# Mutations along the interface of a minibinder and a bacterial DUF5615 protein

We start with a minibinder of 63 residues that lays its sixth strand alongside a strand of its target, a bacterial DUF5615 domain-containing protein.

The target: MRFLIDAQLPIRLARLLREFGYDTIHTRELPAQNKTPDSTINLISLQDKRIVITKDSDFVNSFLASQKPYKLLLISTGNIKNSDLEALFVANLGAMVKLLDQHSYIEVSRDSITVHC

The starting binder: QPPPFILPAWEKDGKYFIIDKDGRIKEVPVPEGLISPDVIVAVIEDENGNILAFRKVIKPKKQ

Computed backbone of the complex, before any changes:
């Protein structure tokens, strides 16, 4: 299972997912870094089968209308400390991975996981 | 866009049910990855009774 983390999220989240054994890249690691267009993120997602992790709800509209990215993990926590975001992932990563094996669009907030149809 | 209906589900004999916005009991296909004995799962419906999402309540860990 592979991930692509959007520039609005911390690169340390990519390192965390790699420590758990998931092939993960962050947008800052791409040639255009934080200026990488959403269309490029969607293309990489489709080509490499990378689940896009993002706070940007514009990816939701793209997913529903055009089936891009490959799969979407939306982070709807609002402002959150990096350590609290990492704790949220550590606590729930097994469930997120299990859901993303069977589903293409999930959302994670501070207090819920939502499977969108 | 109208606000969604958030309807708590309960389990009986390995199946999940809600009371919909019209007061009727219906079975709902809760995703396997949301199933846990200690977790409340909610079904989110539109105004026409279409299932939009399934939501599991969690608590983030504190450091």
């Amino acid at each position: 299972m592979r991930f692509l983390i959007d520039a609005q999220l911390p690169i340390r989240l990519a390192r965390l997912l790699r420590e758990f054994g998931y092939d993960t890249i962050h947008t800052r690691e791409l040639p255009a870094q934080n200026k990488t267009p959403d269309s490029t993120i969607n293309l990489i997602s489709l080509q490499d089968k990378r689940i896009v992790i993002t706070k940007d709800s514009d990816f939701v509209n793209s997913f529903l209308a055009s089936q891009k990215p490959y799969k979407l993990l939306l982070i709807s926590t609002g402002n959150i400390k990096n350590s609290d975001l990492e704790a949220l992932f550590v606590a729930n990563l097994g469930a997120m991975v299990k859901l993303l094996d069977q589903h293409s669009y999930i959302e994670v907030s501070r207090d819920s996981i939502t499977v969108h149809c | 866009q109208p606000p969604p209906f958030i309807l708590p589900a309960w389990e009986k004999d390995g199946k999940y049910f809600i009371i919909d916005k019209d007061g009727r009991i219906k079975e709902v296909p809760v995703p396997e990855g949301l199933i846990s004995p200690d977790v409340i799962v909610a079904v989110i419906e539109d105004e026409n009774g279409n299932i939009l999402a399934f939501r599991k309540v969690i608590k983030p860990k504190k450091q």

Backbone hydrogen bonds join binder Phe54, Lys56 and Ile58 to target Val115, Ile113 and Asp111, respectively. Nearby, a binder loop sets Pro31, Glu32 and Leu34 against a patch formed by target Lys98, Leu99, His103 and Val115.

Every structure and every effect on binding here is computed, not measured. We compare each design with the best so far, which we call the reference.

## 1. Ala53 to Tyr, Pro60 to Val

Binder Ala53 rests against target His116, while Pro60, in a loop, has no lasting contact. With tyrosine and valine in their places, the predicted association seems to deteriorate. No reliable bound pose emerges, and we cannot separate the two mutations.

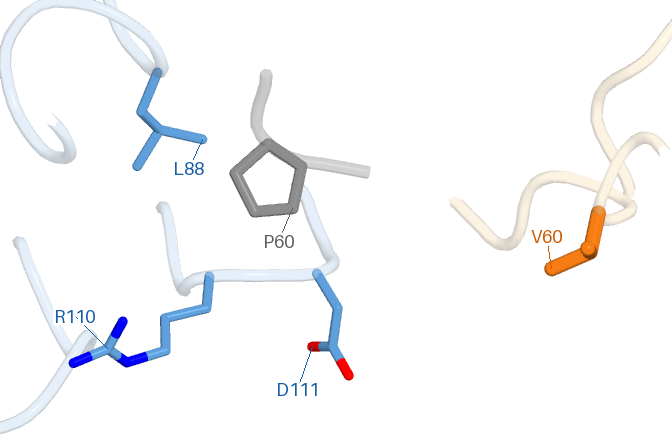
Pro60 to Val, overlaid on the reference pose, with the old side chain gray, the new one orange, and target Leu88, Arg110 and Asp111 blue. Throughout, dashed lines are the polar contacts of just the one model drawn; only those that persist from model to model count as bonds in the text.

## 2. Ala53 to Leu

Now only the alanine beside target His116 changes. With leucine introduced, the predicted affinity falls sharply. The binder's placement becomes uncertain, perhaps because this site has little room for a branched side chain.

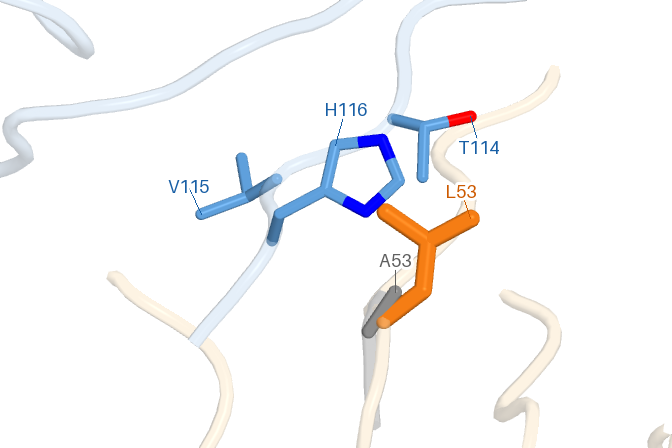
Ala53 to Leu, overlaid on the reference pose, with target Thr114, Val115 and His116.

## 3. Ala53 to Ser, Ile58 to Lys

A small polar serine goes beside target His116, and lysine replaces binder Ile58, which lies against target Asp111, Ser112 and Ile113. Here the pair greatly lowers predicted binding. We get no trustworthy contacts, and either mutation could be responsible.

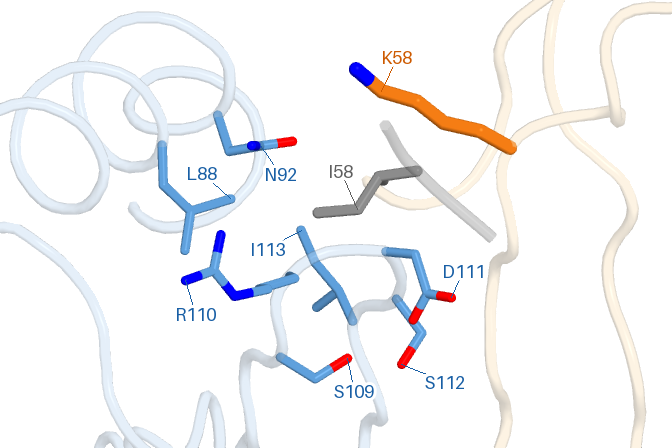
Ile58 to Lys, with target Leu88, Asn92 and Ser109 through Ile113.

## 4. Ala53 to Phe, Phe54 to Val

In effect, we move an aromatic ring from the position bonded to target Val115 to the one touching target His116. With this shift, the modelled association seems to deteriorate badly. The pose is unresolved; crowding at 53 and loss of the ring at 54 are both plausible causes.

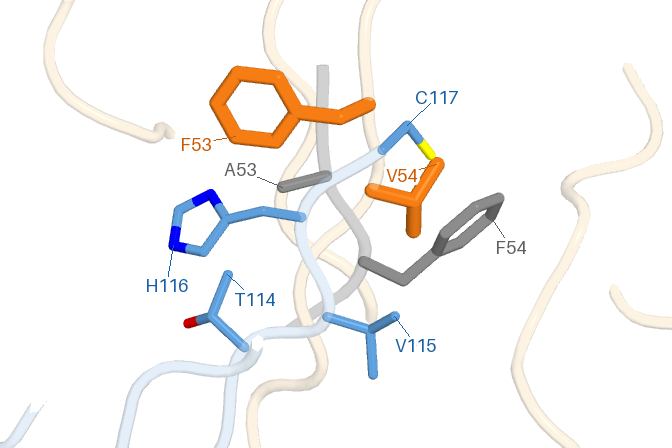
Ala53 to Phe and Phe54 to Val, overlaid on the reference pose, with target Thr114 through Cys117.

## 5. Ile51 to Phe

Binder Ile51 sits in the loop before the pairing strand, with no persistent hold on the target. With phenylalanine introduced, the computed affinity falls steeply, and no dependable pose remains. The contacts do not explain this loss.

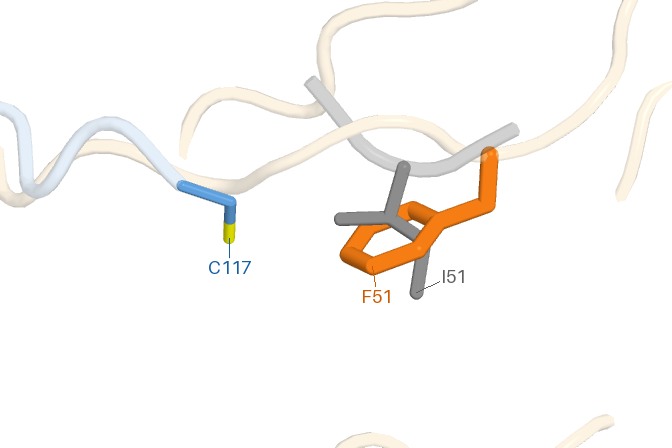
Ile51 to Phe, overlaid on the reference pose, with target Cys117.

## 6. Arg55 to Lys, Ile58 to Lys

Binder Arg55 touches target Ser112 and Thr114, hydrogen bonding to the latter, while Ile58 covers target Asp111 through Ile113. Here the two lysines lower predicted binding. The complex is poorly defined, so we can only suspect that they replace those contacts imperfectly.

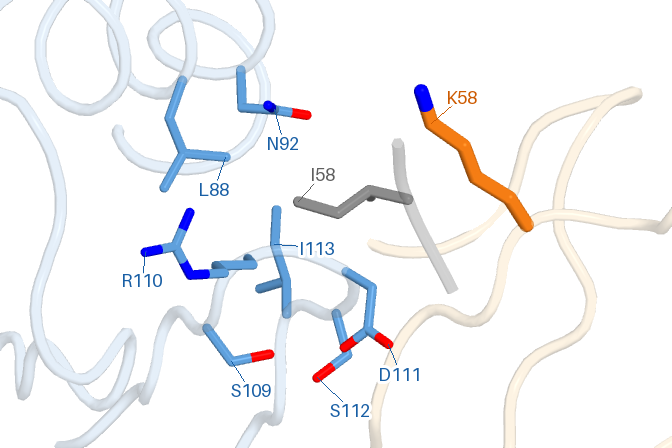
Ile58 to Lys, overlaid on the reference pose, with target Leu88, Asn92 and Ser109 through Ile113.

## 7. Pro31 to Leu, Arg55 to Tyr

Binder Pro31 leans on target His103 and Val115, and Arg55 bonds to target Thr114. With leucine and tyrosine there, the predicted association seems to deteriorate severely. No clear pose appears. Losing proline may loosen the loop, or a rigid ring may suit position 55 poorly.

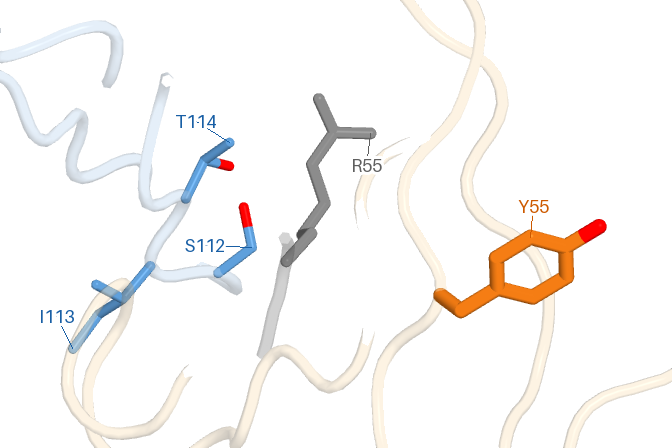
Arg55 to Tyr, overlaid on the reference pose, with target Ser112, Ile113 and Thr114.

## 8. Lys56 to Ala

Binder Lys56 holds target Ile113 through a backbone hydrogen bond. With alanine introduced, the predicted affinity rises sharply, and this design becomes our reference.

Notice that the backbone bond is unchanged, so it cannot explain the gain. A small methyl group probably sits more comfortably beside the hydrophobic isoleucine than a long, charged chain. In this reference, binder Leu34 also reaches target Ile113, Phe54 touches target Cys117, and Ile58 meets target Asn92.

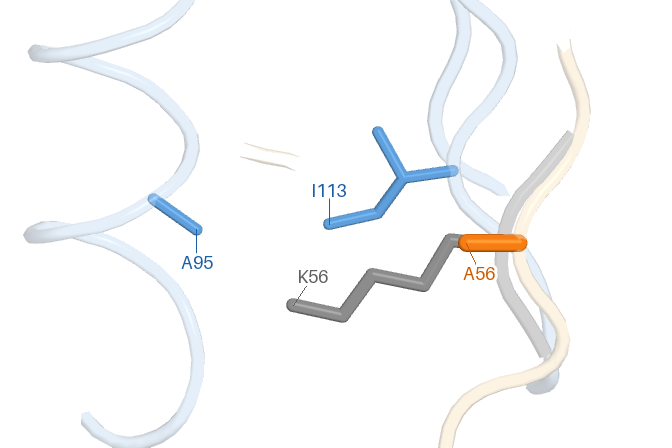
Lys56 to Ala, with target Ala95 and Ile113.

## 9. Phe54 to His, Ala56 to His

These binder residues pair with the backbone of target Val115 and Ile113. Here two histidines strongly lower modelled binding and leave the pose in doubt. Histidine is more polar than phenylalanine and bulkier than alanine; either difference could hurt beside these hydrophobic partners.

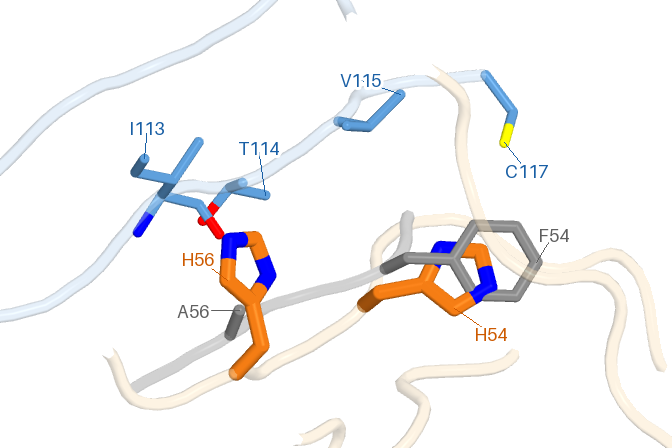
Phe54 to His and Ala56 to His, with target Ile113, Thr114, Val115 and Cys117.

## 10. Leu34 to Met, Phe54 to Leu

Binder Leu34 nestles among target Leu99, Ile113 and Val115, while Phe54 lies against target Cys117. With methionine and leucine, the computed association seems to deteriorate markedly.

The backbone bond at 54 survives, but Met34 misses target Ile113, Leu54 misses target Cys117, and binder Pro31 slips off target Val115. Keeping both side chains hydrophobic is apparently not enough.

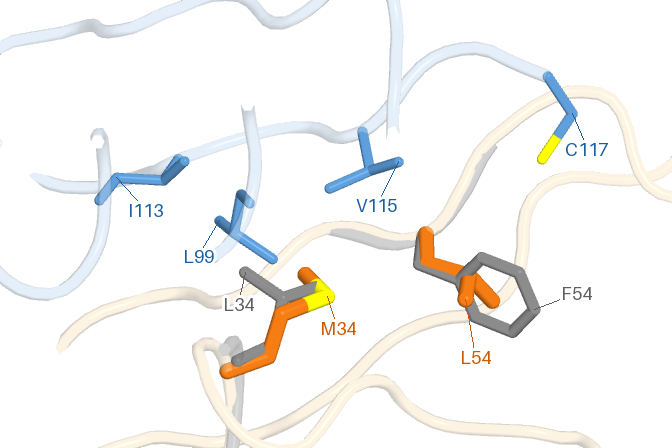
Leu34 to Met and Phe54 to Leu, with target Leu99, Ile113, Val115 and Cys117.

## 11. Phe54 to Leu

Now we see the mutation beside target Cys117 alone. With leucine introduced, the predicted affinity again falls steeply. The backbone bond to target Val115 stays and the cysteine contact goes, suggesting that the ring's packing matters beyond the strand pairing. Whether methionine at 34 is harmful by itself remains open.

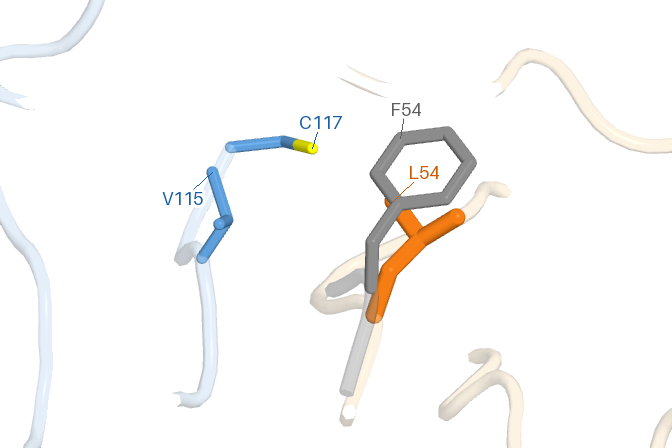
Phe54 to Leu, with target Val115 and Cys117.

## 12. Gly33 to Tyr, Val57 to Lys

Binder Gly33 only grazes Ala95, Lys98 and Leu99 on the target helix, and Val57 brushes target Asp111 and Ser112. Here tyrosine and lysine greatly lower expected binding. The binder finds no convincing position. Tyrosine may crowd the helix, though the lysine could also contribute.

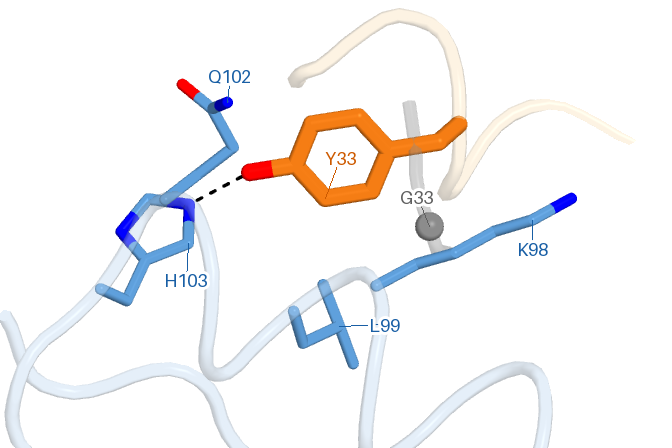
Gly33 to Tyr, with target Lys98, Leu99, Gln102 and His103.

## 13. Pro31 to His, Leu34 to Phe

Both loop residues touch target Val115; the proline also meets target His103, and the leucine target Leu99 and Ile113. With two aromatic replacements, the predicted association seems to deteriorate drastically. The pose is unreliable, possibly because the loop is now too bulky to settle.

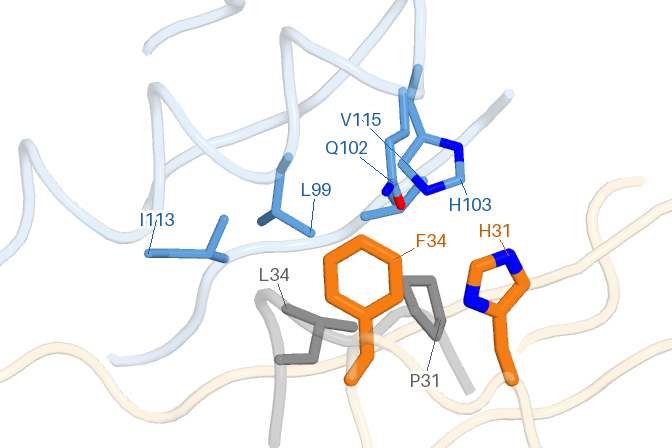
Pro31 to His and Leu34 to Phe, with target Leu99, Gln102, His103, Ile113 and Val115.

## 14. Phe54 to Asn, Ile58 to Tyr

Binder Phe54 meets target Val115 and Cys117, while Ile58 spans target Asn92 and Asp111 through Ile113. With asparagine and tyrosine introduced, the modelled affinity falls far below the reference, with no settled pose. That fits a need for phenylalanine at 54, but we cannot judge the tyrosine separately.

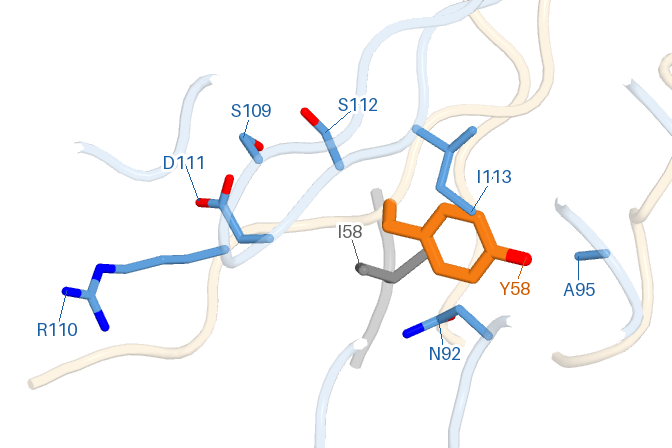
Ile58 to Tyr, overlaid on the reference pose, with target Asn92, Ala95 and Ser109 through Ile113.

## 15. Arg55 to Ser, Ile58 to Lys

Binder Arg55 touches target Ser112 and bonds to target Thr114; Ile58 adds broad packing to its backbone bond with target Asp111. Here serine and lysine raise predicted binding, and we carry both forward.

Ser55 keeps the hydrogen bond and rests on the threonine. Lys58 keeps the backbone bond, its packing narrowed to the aspartate, and binder Glu32 gains a salt bridge with target Lys98. A positive charge may suit the acidic neighbour. Still, Lys58 also appears in designs 3 and 6, so any benefit seems to depend on context.

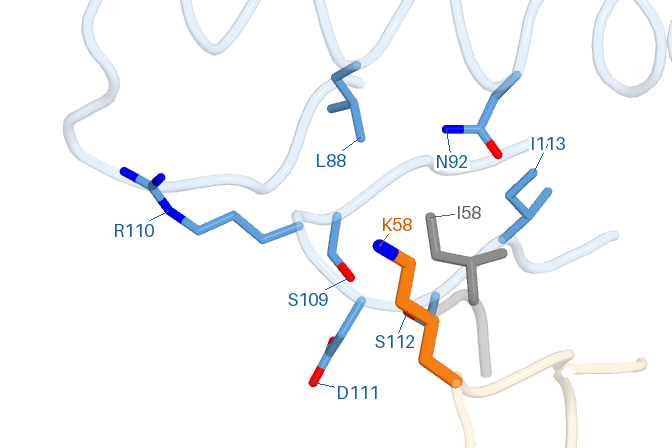
Ile58 to Lys, with target Leu88, Asn92 and Ser109 through Ile113.

## 16. Gly33 to Ala, Ser55 to Arg

Binder Gly33 skims the target helix, and Ser55 bonds to target Thr114. With alanine added and arginine restored, the predicted association seems to improve, giving us a new reference.

Ala33 now sits against target Lys98 and Leu99, while Arg55 keeps the hydrogen bond and regains target Ser112. Binder Glu32 loses its salt bridge, and Pro31 leaves target His103. The added packing plausibly outweighs these losses, though neither mutation can take sole credit.

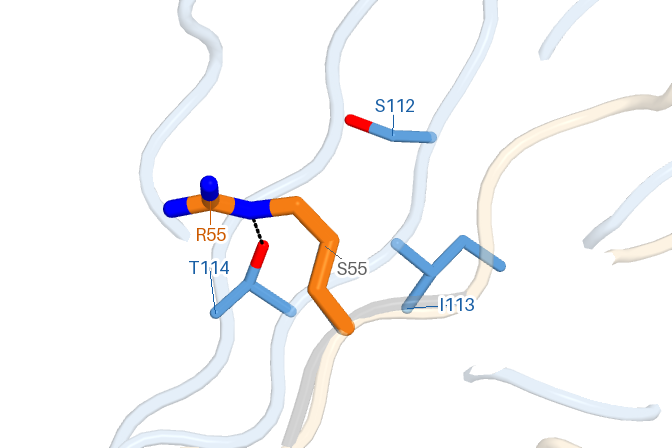
Ser55 to Arg, with target Ser112, Ile113 and Thr114.

## 17. Leu34 to Phe

Binder Leu34 occupies the hydrophobic patch of target Leu99, Ile113 and Val115. With phenylalanine introduced, the computed affinity falls sharply. The ring touches the same residues, but binder Lys58 loses its packing against target Asp111. Perhaps the extra bulk disturbs the strand's fit.

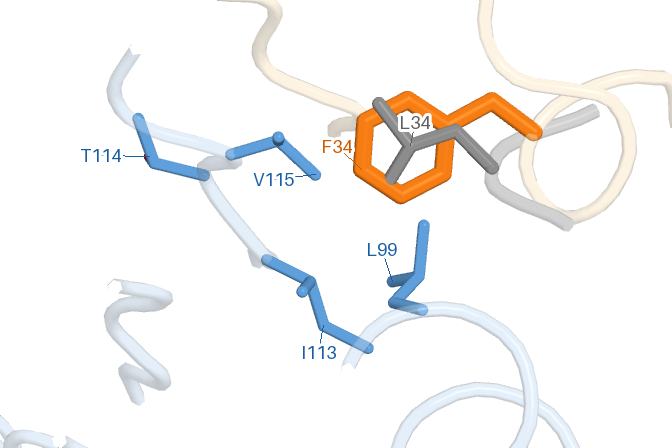
Leu34 to Phe, with target Leu99, Ile113, Thr114 and Val115.

## What this target wants

Our best design is number 16, predicted to bind far better than the start. It carries Gly33 to Ala, Lys56 to Ala and Ile58 to Lys.

Its sequence: QPPPFILPAWEKDGKYFIIDKDGRIKEVPVPEALISPDVIVAVIEDENGNILAFRAVKKPKKQ

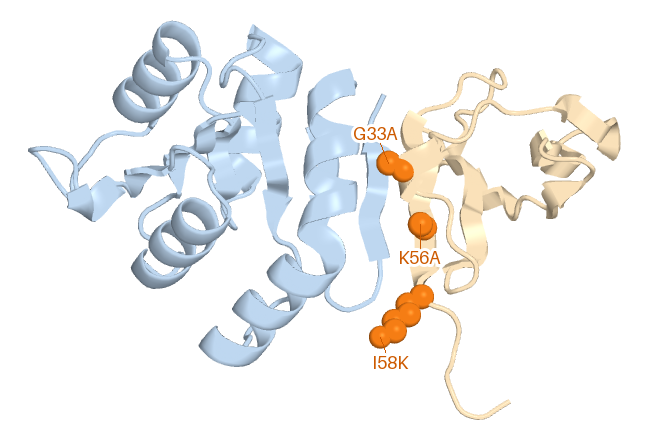
The final complex, with the target pale blue, the binder pale orange, and side chains that differ from the start as orange spheres.

The predictions favor a paired strand backed by a closely fitting loop. In this confidently modelled interface, binder Leu52, Phe54, Ala56 and Lys58 make backbone hydrogen bonds to target Cys117, Val115, Ile113 and Asp111, respectively.

The clearest preferences come from single mutations. They favor small alanines at binder positions 53 and 56, phenylalanine's ring at 54, and leucine at 34 for the hydrophobic patch. Paired mutations give more tentative support to proline at 31, alanine at 33, lysine at 58, and a side chain at 55, such as arginine or serine, that hydrogen bonds to target Thr114.

The predictions argue against adding bulk at binder positions 34, 53 and 56, giving up Phe54, or putting phenylalanine at 51. Against this target, they favor a close fit over a larger side chain.